Target, alkylmercury lyase: MEITIQSFDGCPNRDLLEQRLAQALNSCGGDVTIAHHSVETPEDAARVGFRGSPTVLIDGVDPFAEGHAFVGLACRVYRTADGPSGSPSVAQLRAAIKDATTGQGEGSAL

Starting minibinder: SELKEKVERAMEVLVNAVETKEEIKGAIAKVMEIVKGLSPEDRRAIIRVAGKLNFKILIGLEEAKSEEEKEELVKKAKEEIKKEFEELLKKLMQ

Structure prediction before any mutation:
């Protein structure tokens, strides 16, 4: 499993995401690789489809993408059980990691 | 000095942006452009302050329930931006 953190350098919420992700992974069995990709310009944001800082990709997929296609060099707001936050909650991250680990097997049986 | 000028320009971006919700989403990109050419340490310090303020304002504007709440938020945000950037400038000029 590869997890990519996309952010701009200096983003205060990147630290929050890193802290919560470490906690979420502490309860996971298995090998996880964490990569960091800086997004520093509006042109880079457009090139990679950056949905704001920080973004977490699990095996190249954003599990928190909504139906909106916002792309840009901006701060990202996540909705959590405790209100708006600069990062998904630990619970949200754990759920996304579990979903990625189980894959999309339900659809392939038929 | 270049540092002082860029810190003041970054502050002005946020002050101007807080008056419109749409400009606040684009503010951090403008700040990042302004601070190019500064040392990595100075860039990160300015971006961190701007990012914290930008994020707080985004949430406040999205959650405001009336034009009166938005106007009060704008007034308070402008005061906070000026205070935080003045403190940042003092720290960076040491």
């Amino acid at each position: 499993m590869e997890i990519t953190i996309q952010s701009f350098d200096g983003c205060p919420n990147r630290d929050l995401l890193e802290q919560r992700l470490a906690q979420a992974l502490n309860s996971c069995g298995g090998d996880v690789t964490i990569a960091h990709h800086s997004v520093e310009t509006p042109e880079d944001a457009a090139r990679v489809g950056f949905r704001g800082s920080p973004t977490v990709l699990i095996d190249g997929v954003d599990p928190f993408a909504e139906g909106h296609a916002f792309v840009g060099l901006a701060c990202r707001v996540y909705r959590t059980a405790d209100g708006p936050s600069g990062s998904p909650s630990v619970a949200q991250l754990r759920a996304a990691i579990k979903d990625a680990t189980t894959g999309q097997g339900e659809g392939s049986a038929l | 000095s270049e540092l002082k000028e860029k810190v003041e320009r970054a502050m002005e971006v946020l002050v101007n942006a807080v008056e419109t919700k749409e400009e606040i989403k684009g503010a951090i990109a403008k700040v990042m452009e302004i601070v190019k050419g500064l040392s990595p340490e100075d860039r990160r310090a300015i971006i961190r302050v701007a990012g914290k303020l930008n994020f707080k304002i985004l949430i406040g504007l999205e959650e405001a329930k009336s034009e009166e709440e938005k106007e009060e938020l704008v007034k308070k945000a402008k005061e906070e931006i000026k205070k935080e950037f003045e403190e940042l400038l003092k720290k960076l000029m040491q």

All structures and outcomes here come from computer prediction, not from measurement.

## Mutant 1

Is predicted binding to the target increased, decreased or unchanged by A29I?

Result: Decreased, in the prediction. Ala29, in the binder's second helix, rests against the target's Leu73. Isoleucine keeps that contact and reaches the target's Pro42, but binder Asn54 loses target Cys75. The larger side chain may crowd a close fit. The starting sequence remains the working design.

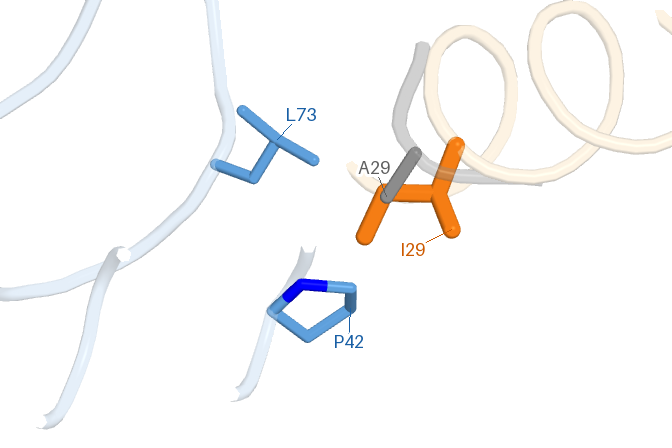
A29I beside the target's Pro42 and Leu73, with the old side chain gray, the new one orange and target residues blue. Each close-up shows one of several predicted models, with close polar atoms joined by dashes; the discussion ignores those that don't recur across predictions.

## Mutant 2

How is the I28P mutant expected to bind compared with the working design?

Result: It is expected to bind more weakly. Ile28, also in the second helix, lies against the target's Phe8 and Ala74. Proline retains only Phe8, and binder Asn54 again leaves target Cys75. Proline offers less nonpolar surface and tends to distort helices, either of which could explain the decline. Ile28 stays.

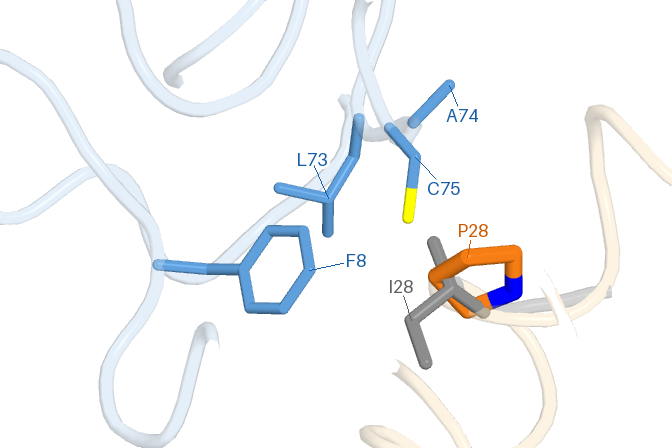
I28P with the target's Phe8, Leu73, Ala74 and Cys75.

## Mutant 3

If I59Y were the only difference from the working design, would predicted binding remain the same?

Result: No, it is predicted to fall sharply. From the binder's third helix, Ile59 meets the target's Val77 and Pro84, whereas tyrosine meets only Pro84. A compact aliphatic side chain probably fits this nonpolar patch better than a long, rigid ring. The replacement is dropped.

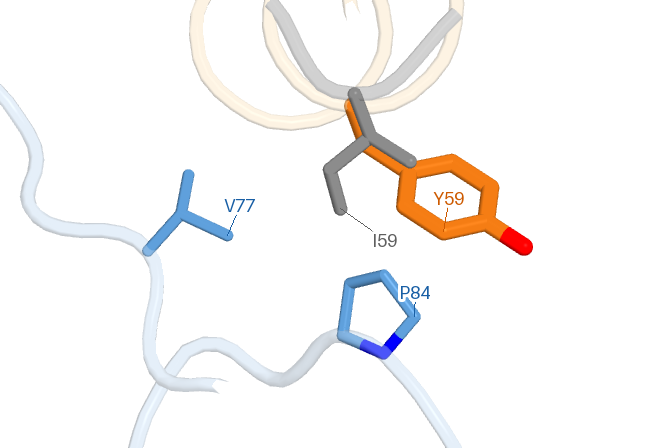
I59Y with the target's Val77 and Pro84.

## Mutant 4

What verdict would you give F55L for binding the target?

Result: Neutral; computed binding is roughly flat. Phe55, in the binder's third helix, spreads across the target's Cys75, Val77, Ser85 and Gly86. Leucine holds on to Gly86 alone, so the ring's broad coverage apparently contributes little overall. The working design is unchanged.

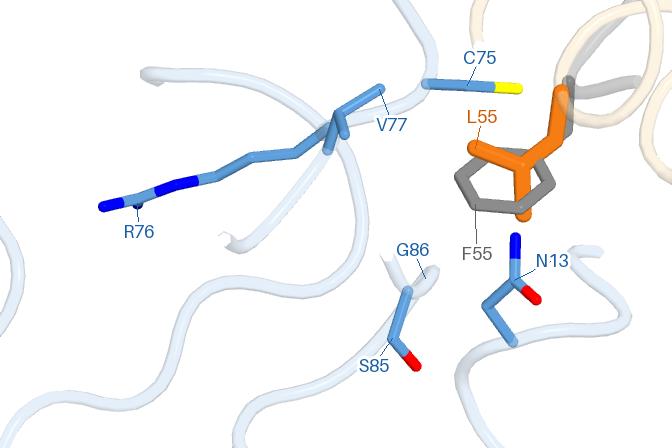
F55L among the target's Asn13, Cys75, Arg76, Val77, Ser85 and Gly86.

## Mutant 5

True or false: with F55I, the binder is no longer predicted to bind as well as the working design.

Result: False; it is predicted to bind about as well. Isoleucine keeps the target's Cys75 and Val77 but gives up Ser85 and Gly86, and binder Ile59 picks up Ser85. Leucine and isoleucine touch different residues with the same outcome, which suggests that none of these contacts is essential at position 55. The replacement is not kept.

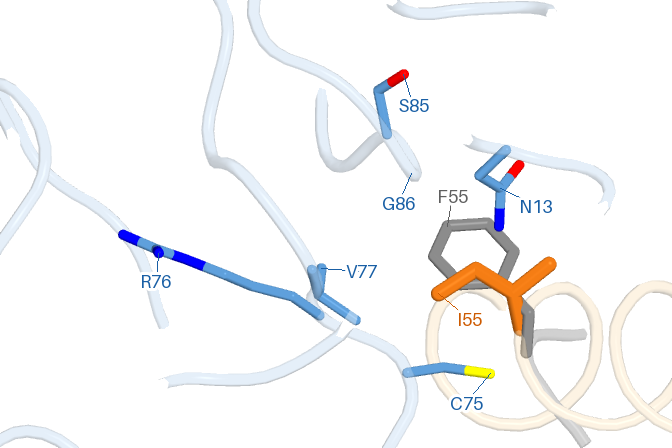
F55I among the target's Asn13, Cys75, Arg76, Val77, Ser85 and Gly86.

## Mutant 6

What would you expect R48E to do to the strength of binding, if anything?

Result: Probably very little, according to the prediction. Arg48, in the binder's third helix, leans on the target's Pro12 and forms a salt bridge with its Asp15. Glutamate loses both and touches target Gly10. Binder Phe55 trades target Val77 for Asn13, and binder Asn54 loses target Cys75. Tolerance of a charge reversal suggests that the salt bridge is dispensable. Arg48 stays.

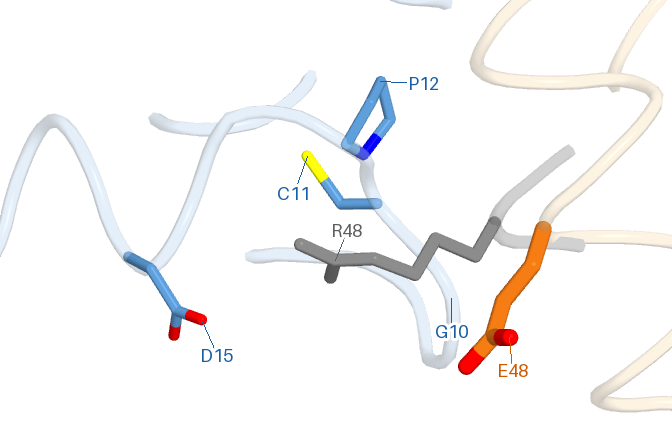
R48E with the target's Gly10, Cys11, Pro12 and Asp15.

## Mutant 7

Would you classify predicted binding with R44N/F55Y as increased, decreased or unchanged?

Result: Essentially unchanged in the prediction. Arg44, in the binder's third helix, lies against the target's Asp9 and Gly10 and pairs its charge with Asp9; asparagine only grazes them. Tyr55 keeps target Cys75 and Gly86, exchanges Val77 and Ser85 for Cys11, Pro12, Asn13 and Arg76, and hydrogen bonds to the target's Ser53 backbone.

Elsewhere, binder Lys25 forms a backbone hydrogen bond with target Cys75, while binder Ile28 and Ile59 gain target Cys75 and Ser85, respectively. The replacements may offset each other or may each matter little. Neither is kept.

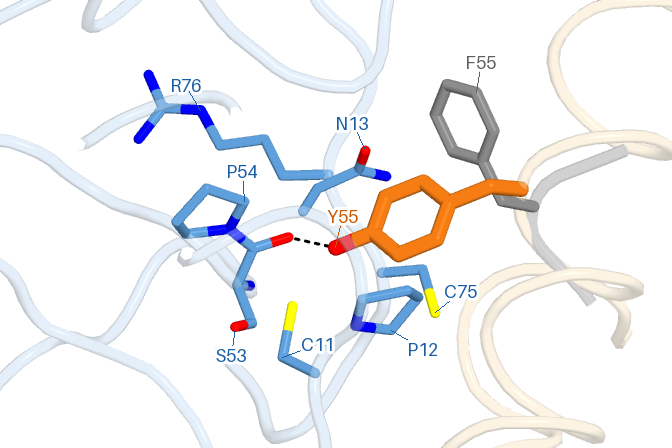
F55Y among the target's Cys11, Pro12, Asn13, Ser53, Pro54, Cys75 and Arg76.

## Mutant 8

How does modelled binding of the I47W mutant compare with that of the working design?

Result: It is modelled as much weaker. Ile47, in the binder's third helix, nestles against the target's Phe8 and Gly10. Tryptophan loses both and touches target Asp9 instead, while binder Met32 loses target Glu40. The indole ring is probably too large to sit so close to this loop. Ile47 stays.

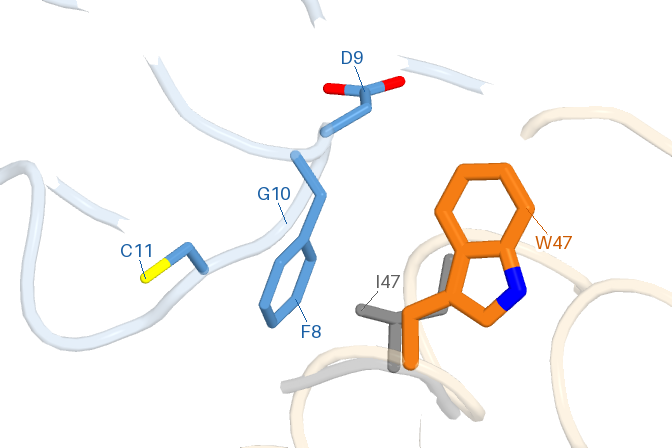
I47W with the target's Phe8, Asp9, Gly10 and Cys11.

## Mutant 9

If K25V/G51M were all that differed from the working design, would predicted binding remain the same?

Result: Yes, it is predicted to stay about the same. In the binder's second helix, Lys25 only skims the target's Phe70, Leu73 and Ala74, whereas valine makes firm contact with Phe70. In the third, Gly51 scarcely reaches target Pro12 and Cys75, whereas methionine touches both, along with Phe8 and Cys11.

However, binder Arg48 loses its salt bridge to target Asp15, and binder Asn54 loses target Cys75. The added nonpolar contact brings no net gain, and neither replacement is kept.

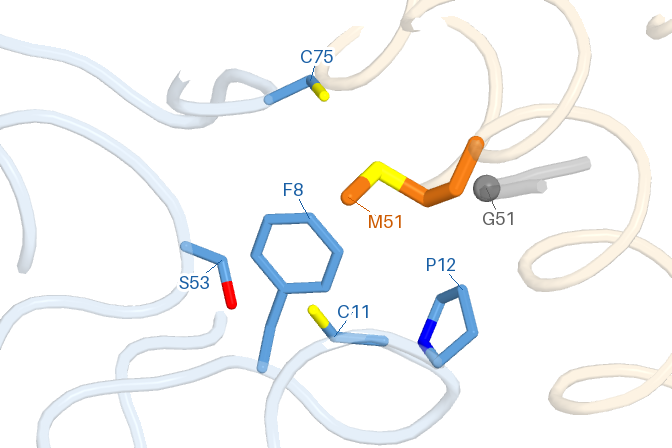
G51M among the target's Phe8, Cys11, Pro12, Ser53 and Cys75.

## Mutant 10

What is your verdict on K25M/I28M for binding the target?

Result: Neutral; predicted binding hardly moves. Met25 settles against the target's Phe70, which lysine only brushed. Met28 keeps target Phe8 but loses Ala74, and binder Arg43 gains a salt bridge with target Asp9. Methionine may preserve enough of isoleucine's nonpolar bulk at position 28, although the pair cannot establish that. The working design stands.

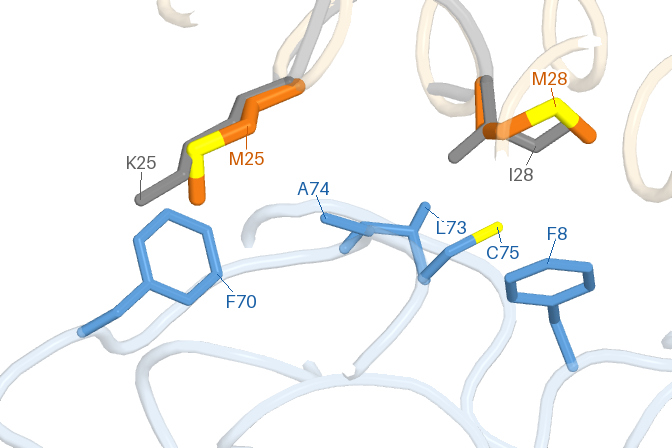
K25M/I28M with the target's Phe8, Phe70, Leu73, Ala74 and Cys75.

## Mutant 11

True or false: I28M/A29W is expected to bind less well than the working design.

Result: True; it is expected to bind far less well. Met28 again keeps the target's Phe8 without Ala74, and Trp29 adds target Pro42 to alanine's contact with Leu73. Binder Arg48 loses target Pro12, and binder Asn54 loses target Cys75. Crowding at position 29 would agree with A29I, though this mutant does not separate the two replacements. Both are dropped.

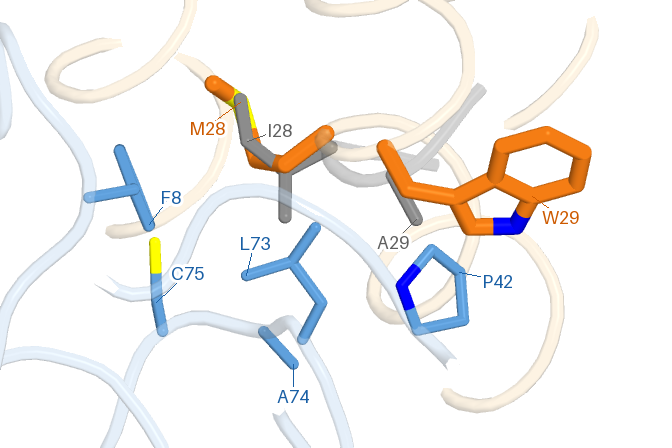
I28M/A29W with the target's Phe8, Pro42, Leu73, Ala74 and Cys75.

## Mutant 12

What effect, if any, would you expect R44Y to have on binding strength?

Result: Probably next to none, as modelled. Tyrosine lies against the target's Asp9 and Gly10 as arginine does, but cannot form the salt bridge with Asp9. Together with R44N/F55Y, this suggests that position 44 does not need a positive charge. With nothing gained, Arg44 stays.

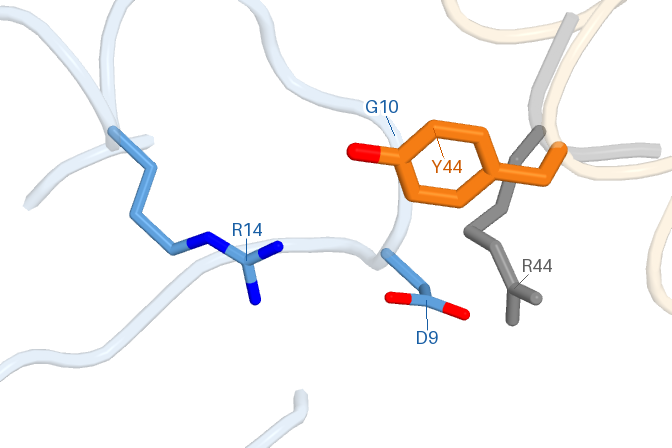
R44Y with the target's Asp9, Gly10 and Arg14.

## Mutant 13

Does I28S leave computed binding increased, decreased or unchanged?

Result: Decreased, by the computation. Where isoleucine presses against the target's Phe8 and Ala74, serine makes only glancing contact with these and with Leu73 and Cys75. Binder Asn54 also loses target Cys75. As with proline, the side chain is probably too small to fill this nonpolar space. The replacement is dropped.

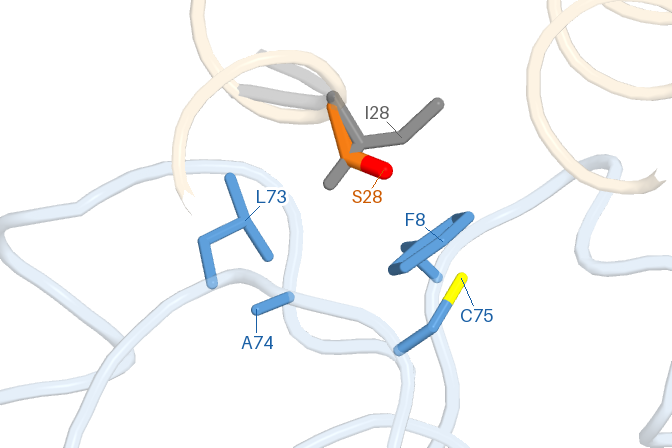
I28S with the target's Phe8, Leu73, Ala74 and Cys75.

## Mutant 14

How would you describe the F55T mutant's predicted binding relative to the working design?

Result: It is predicted to bind more tightly. Threonine gives up the ring's contacts with the target's Cys75, Val77, Ser85 and Gly86, and hydrogen bonds to target Asn13. Binder Ile28 gains target Cys75, and binder Ile59 gains target Ser85.

Those last two gains also appeared with R44N/F55Y, without benefit. The likelier explanation is a small side chain that can hydrogen bond to Asn13, which leucine, isoleucine and tyrosine did not do. F55T joins the working design.

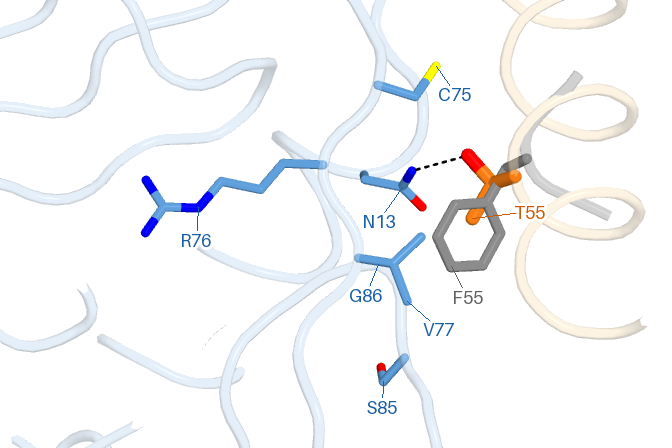
F55T among the target's Asn13, Cys75, Arg76, Val77, Ser85 and Gly86.

## Mutant 15

If I28M alone were added to the working design, now carrying Thr55, would predicted binding remain the same?

Result: Yes, the prediction is about the same. Methionine retains the target's Phe8 and Cys75 and loses Ala74. Nonpolar bulk against Phe8 therefore seems to matter more than touching Ala74, which also points to tryptophan as the likelier problem in I28M/A29W. Ile28 stays.

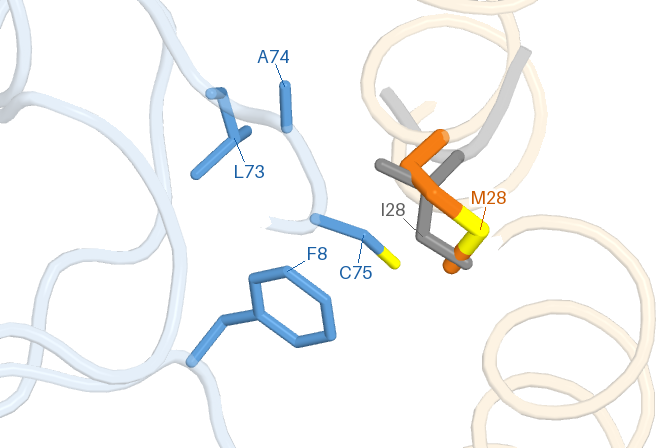
I28M with the target's Phe8, Leu73, Ala74 and Cys75.

## Mutant 16

What verdict does M32I/E62M earn for binding the target?

Result: Favourable; predicted binding goes up. In the binder's second helix, Ile32 keeps methionine's contacts with the target's Phe8 and Leu73 but not Glu40. In the third, Glu62 touches target Pro84 and forms a salt bridge with target Arg79. Met62 gives up that bridge and lies against Val77, Arg79 and Pro84.

Both new side chains plausibly suit their largely nonpolar surroundings, but neither is tested alone, so the credit belongs to the pair. Both enter the working design.

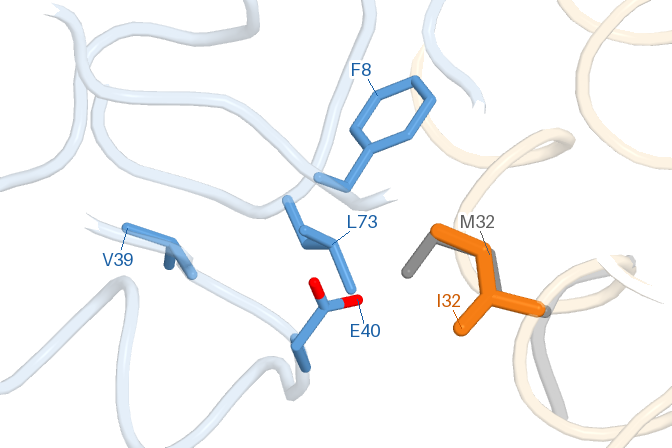
M32I with the target's Phe8, Val39, Glu40 and Leu73.

## Mutant 17

True or false: with I32N/R48I, predicted binding falls below that of the working design.

Result: True; it is predicted to be far weaker. Asn32 keeps the target's Leu73 but loses Phe8. Ile48 exchanges arginine's Pro12 contact and Asp15 salt bridge for target Gly10, and binder Arg44 no longer rests against target Asp9. Since R48E made the same exchange without harm, a polar residue beside Phe8 is the stronger suspect, though it is not isolated. Neither replacement is kept.

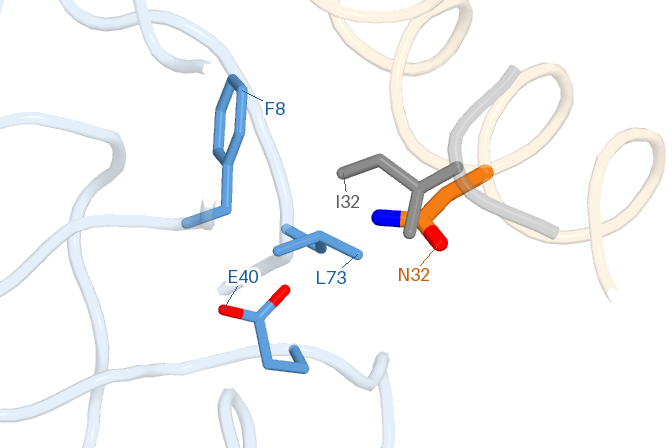
I32N with the target's Phe8, Glu40 and Leu73.

## The final design

The best design overall carries M32I/F55T/E62M. It is predicted to bind far better than the starting sequence, and its interface is modelled with confidence.

Final sequence: SELKEKVERAMEVLVNAVETKEEIKGAIAKVIEIVKGLSPEDRRAIIRVAGKLNTKILIGLMEAKSEEEKEELVKKAKEEIKKEFEELLKKLMQ

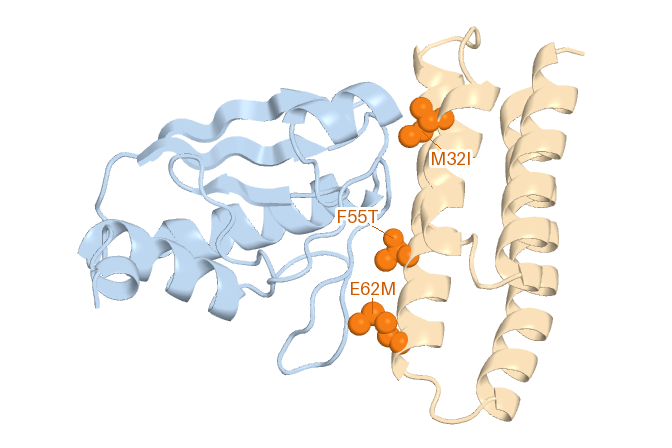
The final complex, with the target pale blue, the binder pale orange and the side chains that differ from the start as orange spheres.

## What the target wants

The predictions favor a close nonpolar fit to the target's loops. Around target Phe8, that means isoleucine or methionine at binder positions 28 and 32 and isoleucine at 47, with a small alanine at 29 facing target Leu73. Against target Val77 and Pro84, they favor Ile59 and, in combination with Ile32, Met62. At position 55, they prefer a small polar threonine hydrogen bonded to target Asn13 over the larger side chains tried.

The salt bridges from binder positions 44 and 48 appear optional, and added nonpolar contact from 25 and 51 brings no predicted gain in the pairs tried. The predictions argue against bulk at 29, large aromatic rings at 47 and 59, proline or serine at 28, and probably a polar side chain at 32.